The binder, an antibody Fv, covers a largely helical patch of nitrogen regulatory protein P-II from Bacteroidota, where hydrophobic side chains lie among charged ones, mostly glutamates. All structures and binding effects here are computed, not measured.

Target: MKLLIVTAIAECRNVVGVVFERRGIRKYSIVPISGVSLEETRQLTDNWFGGPSGVDRFESVMLFCFTEEGIADAVLSELEHFNQEEKPDFPVRGLVLPVERSI

Starting Fv: VH: QVQLQESGPGLVKPSETLSLTCSVSGGYVLFGDLTWIRQPPGKGLEWVGYIDLLGRTNYNPSLKSRITISVAPSKNHFSLELTSMTAADTAVYYCARIRVTRGNAFAYWGQGTLVTVSS VL: DIVMTQSPVSLPVTPGEPASISCNSSQSLLDSKGKNYLDWYLQKPGQSPKLMIYLASNRYFGVPDRFSGSGSGTDFTLKISRVEAEDVGVYYCMQRLQPPYTFGPGTRVDIK

Modelled complex:
Amino acid sequence: MKLLIVTAIAECRNVVGVVFERRGIRKYSIVPISGVSLEETRQLTDNWFGGPSGVDRFESVMLFCFTEEGIADAVLSELEHFNQEEKPDFPVRGLVLPVERSI
Amino acid sequence: QVQLQESGPGLVKPSETLSLTCSVSGGYVLFGDLTWIRQPPGKGLEWVGYIDLLGRTNYNPSLKSRITISVAPSKNHFSLELTSMTAADTAVYYCARIRVTRGNAFAYWGQGTLVTVSS
Amino acid sequence: DIVMTQSPVSLPVTPGEPASISCNSSQSLLDSKGKNYLDWYLQKPGQSPKLMIYLASNRYFGVPDRFSGSGSGTDFTLKISRVEAEDVGVYYCMQRLQPPYTFGPGTRVDIK
């Protein structure tokens, strides 16, 4: 059993949900989070996005579920393809962890 | 690369139903709102309506009861049906999908297909 | 419905010179979060529309930096700092604050 964790900006929440669901994941959790980046990022020559503190802060989400390795790998592969084709300013990130013990 | 392509008949008789399909490649139909836009020859653009990833629809009130937009996720397609066609419906029909990471703007367009309503 | 207007209707230009297109909406396109739901499209002859500017001022991927969008509320402007031959076509503004989404009537940019 694996723990699949995905983080994304809030605008991509439904994309991640769609990928989970089409891969057969029927139960997953969504947690609102705040993304923080201390690196300066330029998207267009004159387009700057900054919060009151001058750091890039974005509403983000974490989605997670318990699933088998094959499904988790398929989800990561599809989300990597999404990043390559749709090129979000903040890529969707995912990781897979082994579950040592559970109740 | 995300690509959209319309298909369907170029000629429709008055009072018949137009049925168009948009195929998506290089991306997935449920990654953004799926939209139809039309352009009568020599005229401007008119938004027809959309279907979102939850299957909720929003249609231009000027066409409201005549429109059905649907999605076939397993085929990566979505469709437009427009009933009771008249000469006023002669137009180039475009499919489009928003790009979520670019402000939900219509970033992906098909090449367009001309539909003529002949009496 | 939000009515969109554009001026001028036709804009003959000389390559290398600036161009400016105005777009007005019948009601504010500014949402509660401070975003202006106004996009600009270019339709070259025989082609589908292409996204140029989104949310009033953001250049879409691949759009040259000679294009800039500005404005807020009901008044918006698209500027081309130095027009090139490839910029010929019809420019449409479009609101997507609320359905039905509506386009301006278009501004035809041609080389004179």
């Amino acid at each position: 059993m694996k723990l699949l964790i995905v983080t994304a900006i809030a605008e991509c929440r439904n994309v991640v949900g769609v990928v989970f669901e089409r891969r057969g994941i029927r139960k997953y959790s969504i947690v609102p989070i705040s993304g923080v980046s201390l690196e300066e990022t330029r998207q267009l020559t004159d387009n700057w996005f900054g919060g009151p503190s001058g750091v890039d802060r974005f509403e983000s989400v974490m989605l997670f579920c318990f699933t088998e390795e094959g499904i988790a790998d398929a989800v990561l592969s599809e989300l990597e393809h999404f990043n390559q084709e749709e090129k979000p300013d903040f890529p969707v990130r995912g990781l897979v962890l082994p579950v040592e013990r559970s109740i | 690369q995300v690509q959209l392509q319309e298909s369907g008949p170029g000629l429709v008789k008055p009072s018949e139903t137009l049925s168009l399909t948009c195929s998506v490649s290089g991306g997935y139909v449920l990654f953004g709102d799926l939209t139809w836009i039309r352009q009568p020859p020599g005229k401007g653009l008119e938004w027809v309506g959309y279907i979102d990833l939850l299957g909720r629809t929003n249609y231009n009130p000027s066409l409201k009861s005549r429109i059905t937009i649907s999605v076939a996720p397993s085929k990566n397609h979505f469709s437009l049906e427009l009933t009771s066609m008249t000469a006023a419906d002669t137009a180039v029909y475009y499919c489009a999908r928003i790009r979520v990471t670019r402000g939900n703007a219509f970033a992906y367009w098909g090449q367009g297909t001309l539909v003529t309503v002949s009496s | 419905d939000i009515v969109m207007t554009q001026s001028p209707v036709s804009l003959p230009v000389t390559p290398g010179e600036p161009a400016s297109i105005s777009c007005n909406s019948s009601q504010s396109l500014l949402d509660s979060k401070g975003k202006n739901y106004l996009d600009w499209y270019l339709q070259k002859p025989g082609q589908s529309p292409k996204l140029m500017i989104y949310l009033a001022s953001n250049r879409y991927f691949g759009v040259p930096d000679r294009f800039s969008g500005s404005g807020s509320g009901t008044d918006f402007t698209l500027k081309i700092s130095r027009v090139e031959a490839e910029d010929v076509g019809v420019y449409y503004c479009m609101q997507r604050l609320q359905p039905p989404y509506t386009f301006g009537p278009g501004t035809r940019v041609d080389i004179k």

Numbering is sequential along each chain. Binder residues are marked VH or VL, and unmarked residues are the target's. At the start, VH CDR-H1 covers Val15, Val18, Val19 and Phe82, while CDR-H3 reaches Glu86 and the following loop. Each mutant is built on and compared with the reference, the best design so far.

## VH R99K

The mutation modeled here is VH R99K, and it appears to impair binding. Lysine keeps arginine's hydrogen bond to the Glu86 backbone and adds a salt bridge. However, the pose shifts and VH Tyr28 and VH Phe31 leave Val18, which may outweigh the new charge pair.

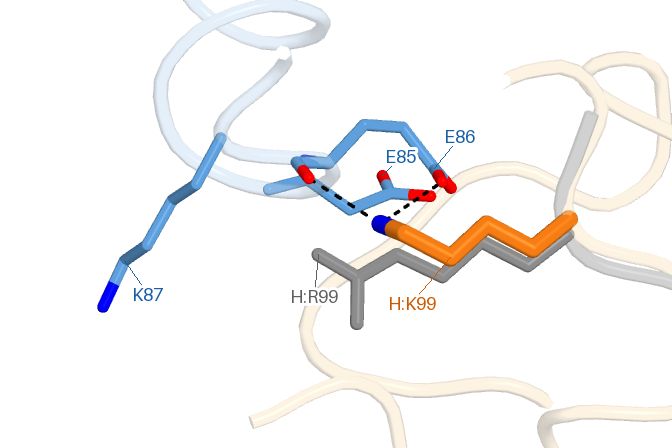
VH R99K near Glu85, Glu86 and Lys87, with the old side chain gray, the new one orange and target residues blue. Only one of the repeated predictions is pictured each time, with dashes for its possible hydrogen bonds; the discussion ignores those that don't recur across predictions.

## VH V100P

The binder is changed by VH V100P, and predicted binding improves. Valine lay against charged Glu11, whereas proline meets Val15 and Phe82, plausibly better partners for a nonpolar ring. VH Asn104 now contacts Glu11, and VL Lys33 gains a salt bridge to Glu59. This mutant becomes the reference.

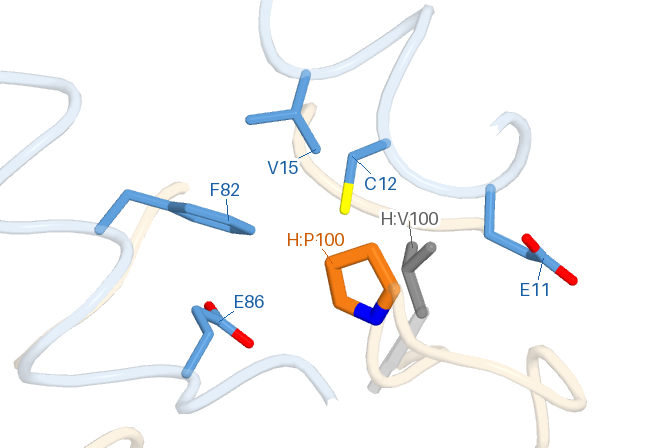
VH V100P with Glu11, Val15 and Phe82.

## VH F31H

Introduced into the reference, VH F31H lowers predicted affinity. Phenylalanine covered Val15, Val18, Val19 and Phe82, but histidine keeps only Phe82 in a shifted pose. The smaller, more polar ring probably loses hydrophobic burial without finding a polar partner.

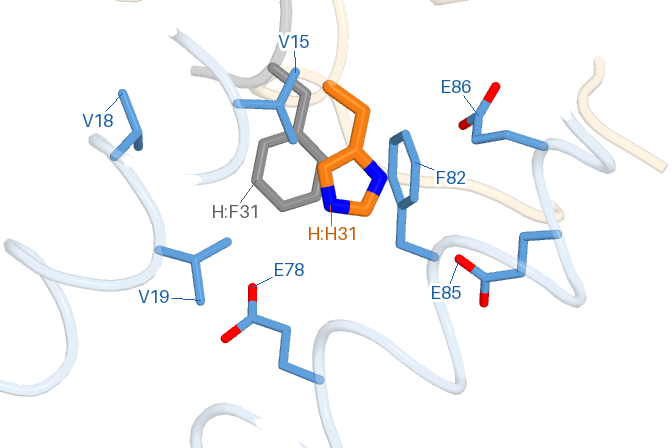
VH F31H with Val15, Val18, Val19 and Phe82.

## VH L30F, R97K, T101I

If VH L30F, R97K and T101I were made, binding would probably be severely compromised. No reliable pose emerges. The original residues supplied packing on Val18, a salt bridge to Glu86 and hydrogen bonds to Asp89, respectively. Isoleucine lacks threonine's hydroxyl, but blame cannot be assigned to one mutation.

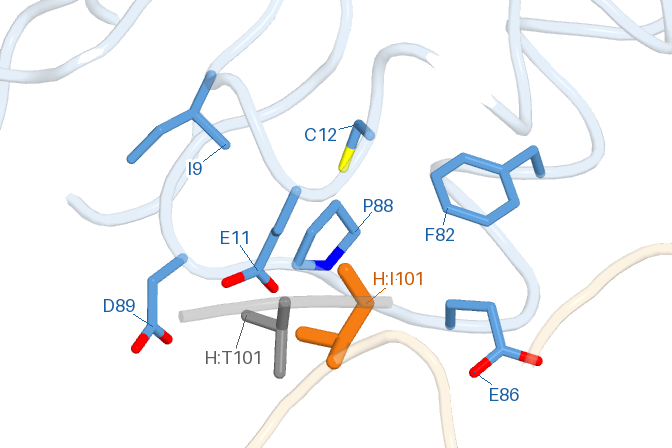
VH T101I with Pro88 and Asp89.

## VH L53S, T101Q, G103S

Once VH L53S, T101Q and G103S are made, the modeled interaction is greatly undermined. VH Ser53 trades packing on Asn14 for hydrogen bonds to Glu11 and Asn14. VH Gln101 holds the Asp89 backbone but loses the hydrogen bond to its side chain, and VH Ser103 finds no stable partner. The pose shifts, and the new bonds apparently do not compensate.

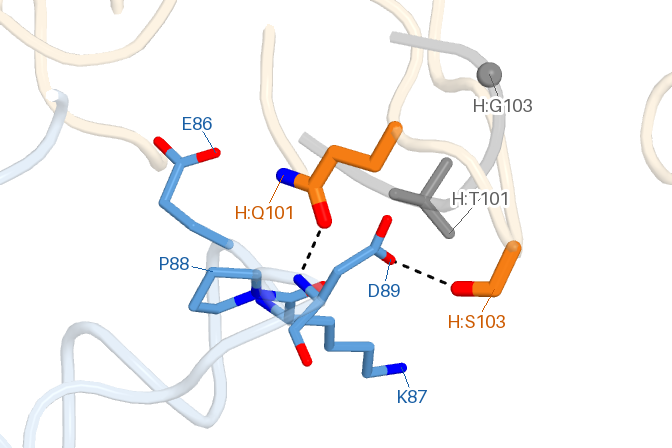
VH T101Q and G103S near Pro88 and Asp89, with the old binder overlaid on the new pose.

## VH Y28P, P100T, R102K

For the VH Y28P, P100T and R102K mutant, the computed verdict is a much poorer binder. Its placement is uncertain. The mutations together disturb packing on Val18 and Arg22, the proline contact with Val15 and Phe82, and an arginine's salt bridge to Asp89.

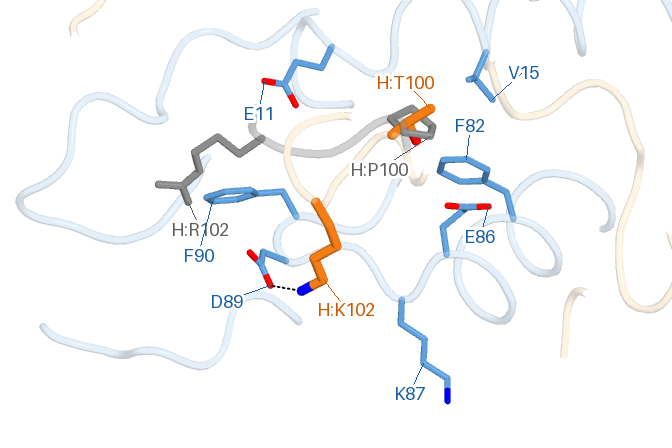
VH P100T and R102K with Val15, Phe82, Asp89 and Phe90.

## VH G103R, VL K33Y

Modeled together, VH G103R and VL K33Y appear to impair binding severely. No dependable complex is predicted. Tyrosine cannot reproduce the lysine's salt bridge to Glu59, and arginine may be too bulky where glycine only grazed Glu11.

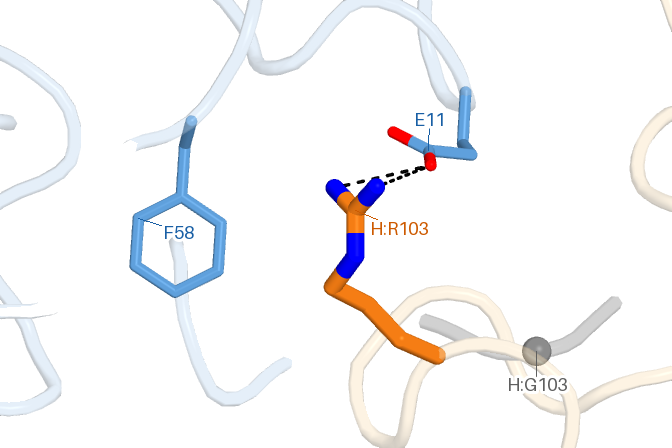
VH G103R with Glu11 and Phe58.

## VH R99S

The reference is changed by VH R99S, and predicted binding weakens. Arginine bonded to the Glu86 and Lys87 backbones, while the shorter serine bonds to the Glu86 side chain. In the shifted pose, VH Thr101 gains Phe82 and Glu86 but releases the Asp89 backbone, and VH Arg102 leaves Phe90. The contacts alone do not explain the net loss.

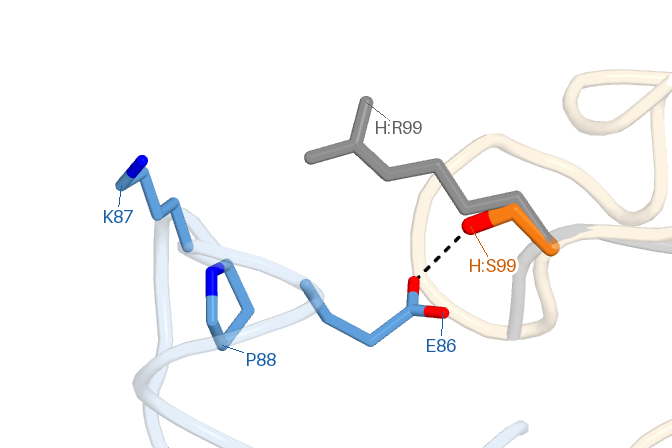
VH R99S with Glu86, Lys87 and Pro88.

## VH F31H, R99S

Introduced together, VH F31H and R99S improve predicted affinity, although each alone lowered it. The pose shifts, and VH His31 now hydrogen-bonds to Glu78 and Glu85 while touching Val15 and Phe82. VH Ser99 bonds to Glu86, and VH Arg97 gains a salt bridge to Glu85. Shortening the arginine may permit a pose in which histidine finds polar partners. This double mutant becomes the reference.

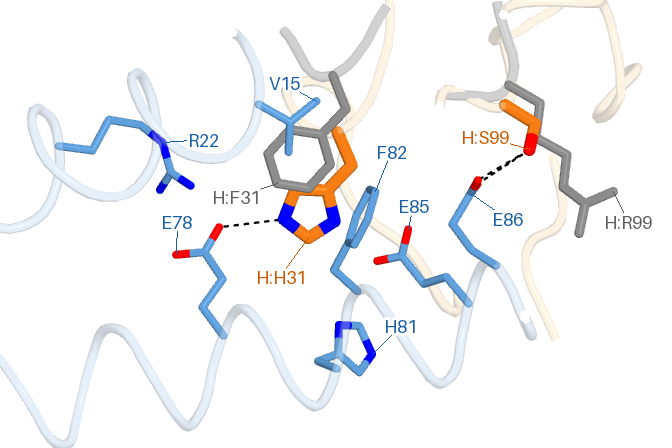
VH F31H and R99S with Glu78, Phe82, Glu85 and Glu86.

## VH Y28D, L54E, I98H

If VH Y28D, L54E and I98H were made, binding would probably improve. VH Asp28 replaces packing on Arg22 with a salt bridge, although it gives up a backbone bond to Glu85 and sits near like-charged Glu78. VH Glu54 and VH His98 make no lasting target contact, and their predecessors made little. The salt bridge is a plausible cause, but is not tested alone. All three mutations enter the reference.

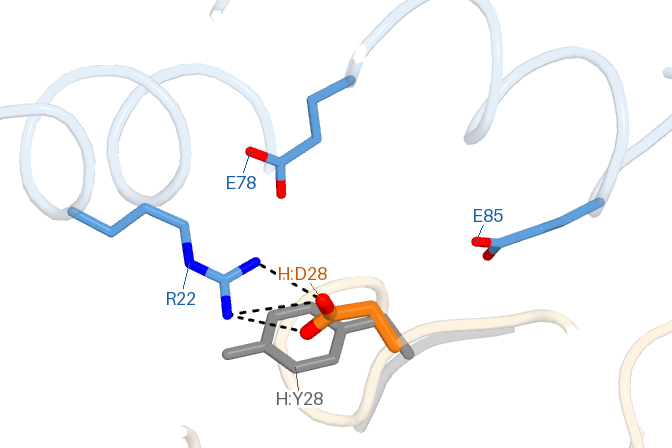
VH Y28D with Arg22, Glu78 and Glu85.

## VH G27L, R102A, VL F61Y

Once VH G27L, VH R102A and VL F61Y are made, the predicted interaction is badly undermined. The pose is unresolved. Alanine removes the arginine that bonded to the Glu86 and Lys87 backbones, leucine adds bulk near Glu85, and tyrosine alters a ring resting on Lys87. Any could contribute.

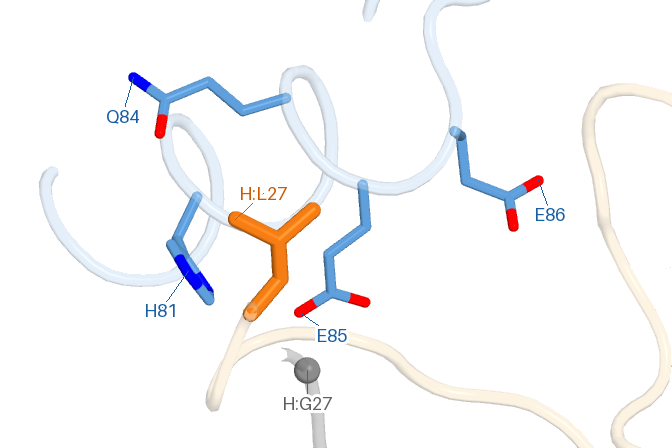
VH G27L near Glu85 and Glu86, with the mutant overlaid on the reference pose.

## VH G26D, R97M

The computed verdict on VH G26D with R97M is a greatly impaired binder. Neutral methionine loses arginine's salt bridges to Glu85 and Glu86, while VH Asp26 only brushes His81 and Glu85. Removing positive charge and adding negative charge probably suits this acidic site poorly.

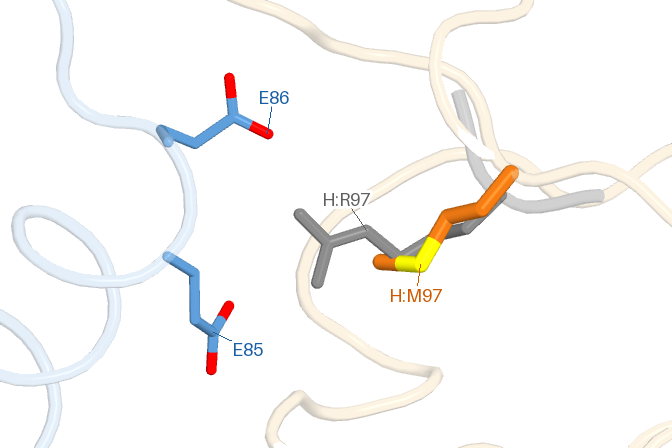
VH R97M with Glu85 and Glu86.

## VH R97Y, S99N

Here VH R97Y and S99N are modeled, and they appear to weaken binding sharply. No trustworthy pose is found. Tyrosine cannot form salt bridges with Glu85 and Glu86, and asparagine may not fit where serine bonded to Glu86.

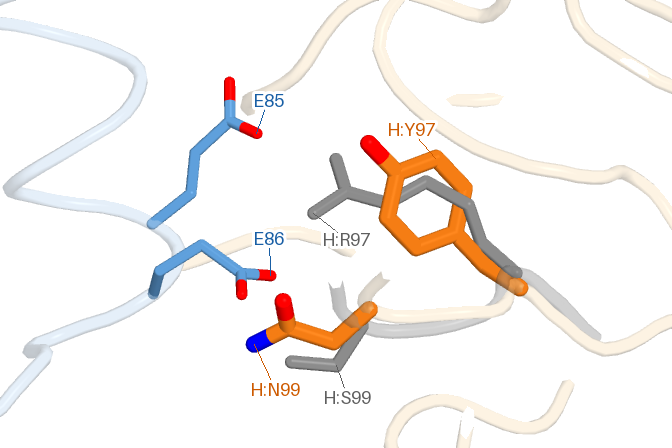
VH R97Y and S99N near Glu85 and Glu86, with the mutant overlaid on the reference pose.

## VH G32A, Y108H

The reference is changed by VH G32A and Y108H, and predicted binding declines. Tyrosine bonded to Glu86 and the Glu85 backbone, but histidine, perhaps too short, holds neither. VH Ala32 loses glycine's faint contact with Val15, and the VL contacts with Glu59 and Lys87 also disappear.

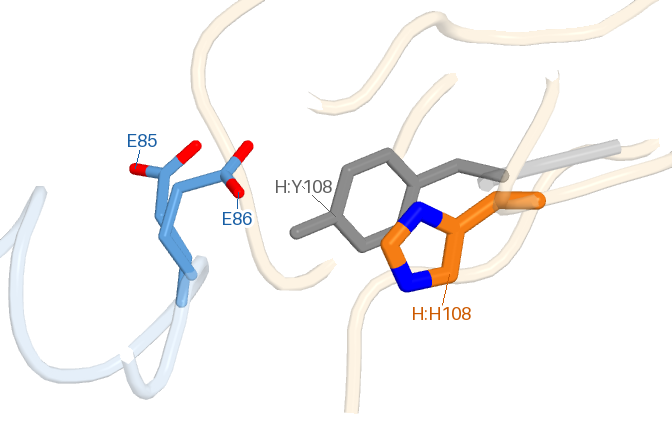
VH Y108H with Glu85 and Glu86.

## VH H31Y, G32A, P100V

Introduced together, VH H31Y, G32A and P100V greatly reduce predicted affinity. VH Tyr31 keeps Glu78 and Phe82 and reaches Val19, but loses Glu85. VH Val100 leaves Val15 for Glu11 and Glu86, and VH Ala32 has no stable partner. Hydrogen bonds from VH Arg102 and VH Tyr108 to Glu86 vanish too, suggesting disruption beyond the mutated sites.

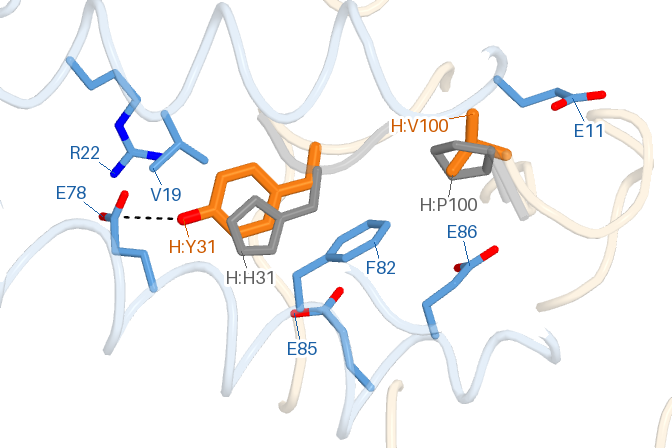
VH H31Y and P100V with Glu11, Val19, Glu78, Phe82 and Glu85.

## VH G27E, L30P, VL F61M

If VH G27E, VH L30P and VL F61M were made, binding would probably be much worse. The binder cannot be placed reliably. Glutamate brings negative charge near Glu85, proline replaces the leucine covering Val18 and Arg22, and methionine removes the ring against Lys87.

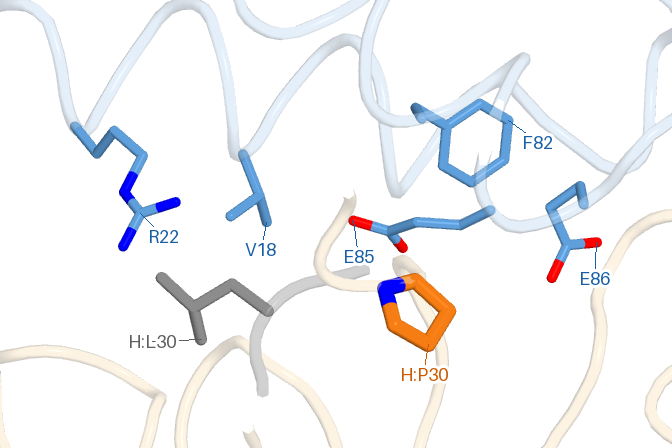
VH L30P near Val18 and Arg22, with the mutant overlaid on the reference pose.

## VH L30Q, S99T, Y108P

Once VH L30Q, S99T and Y108P are made, the modeled interaction deteriorates sharply. No convincing pose results. Glutamine puts a polar group by Val18, threonine may crowd the serine's site at Glu86, and proline cannot supply tyrosine's hydrogen bonds.

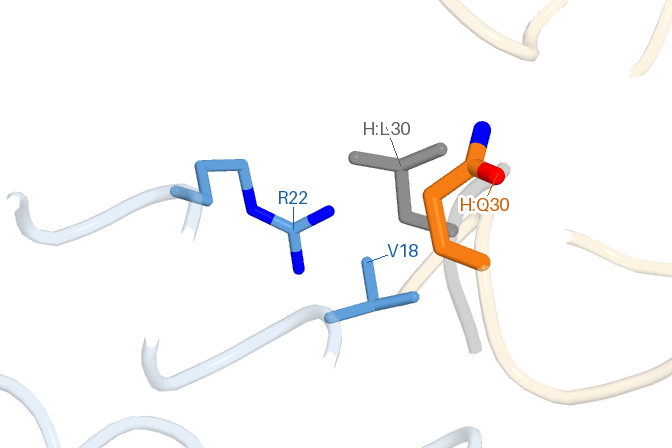
VH L30Q with Val18 and Arg22.

## VH G27Y, L53N, Y108E

For VH G27Y, L53N and Y108E, the computed verdict is a far weaker binder. VH Tyr27 gains packing on Glu85, but VH Asn53 exchanges Asn14 and Val15 for Val18. VH Glu108 loses tyrosine's hold on Glu85 and Glu86, possibly through repulsion, and the salt bridge from VH Arg97 to Glu85 also goes.

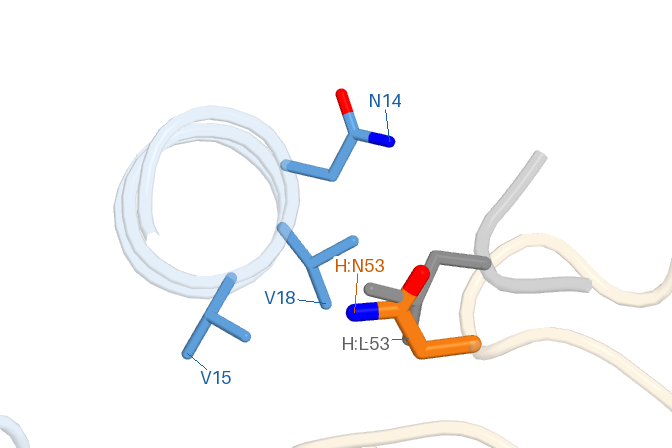
VH L53N with Asn14, Val15 and Val18.

## What the target wants

The best design carries VH Y28D, F31H, L54E, I98H, R99S and V100P. It is predicted to bind far better than the starting Fv, with a confidently modeled interface.

Final Fv: VH: QVQLQESGPGLVKPSETLSLTCSVSGGDVLHGDLTWIRQPPGKGLEWVGYIDLEGRTNYNPSLKSRITISVAPSKNHFSLELTSMTAADTAVYYCARHSPTRGNAFAYWGQGTLVTVSS VL: DIVMTQSPVSLPVTPGEPASISCNSSQSLLDSKGKNYLDWYLQKPGQSPKLMIYLASNRYFGVPDRFSGSGSGTDFTLKISRVEAEDVGVYYCMQRLQPPYTFGPGTRVDIK

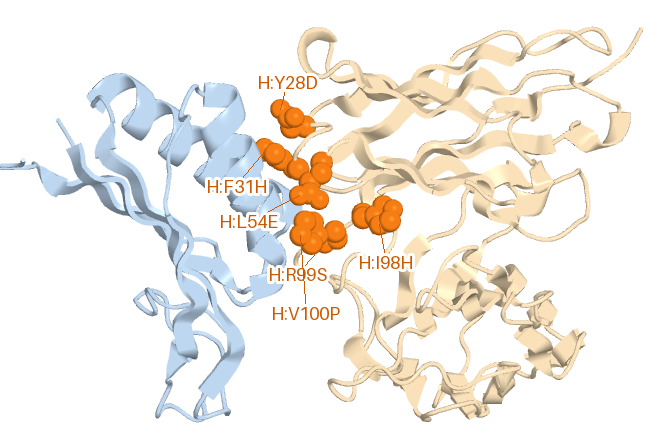
The final complex, with the target pale blue, the binder pale orange and mutated side chains as orange spheres.

The predictions favor hydrogen-bond donors and positive charge around Glu78, Glu85 and Glu86. VH Arg97 supplies salt bridges, while VH Tyr108, VH Thr101 and VH Arg102 add hydrogen bonds. Histidine at VH 31 and serine at VH 99 are favored as a pair.

The hydrophobic patch suits nonpolar side chains: proline at VH 100 against Val15 and Phe82, and leucines at VH 30 and VH 53 against Val18 and Val15. Around the edge, opposite charges meet, with VH Asp28 at Arg22, VL Lys33 at Glu59 and VL Lys35 at Glu11.

The predictions discourage replacing VH Arg97, VH Tyr108 or those leucines, enlarging the nearby VH glycines, and adding acidic groups beside Glu85 and Glu86. These warnings come from combined mutations, so each individual position remains less certain.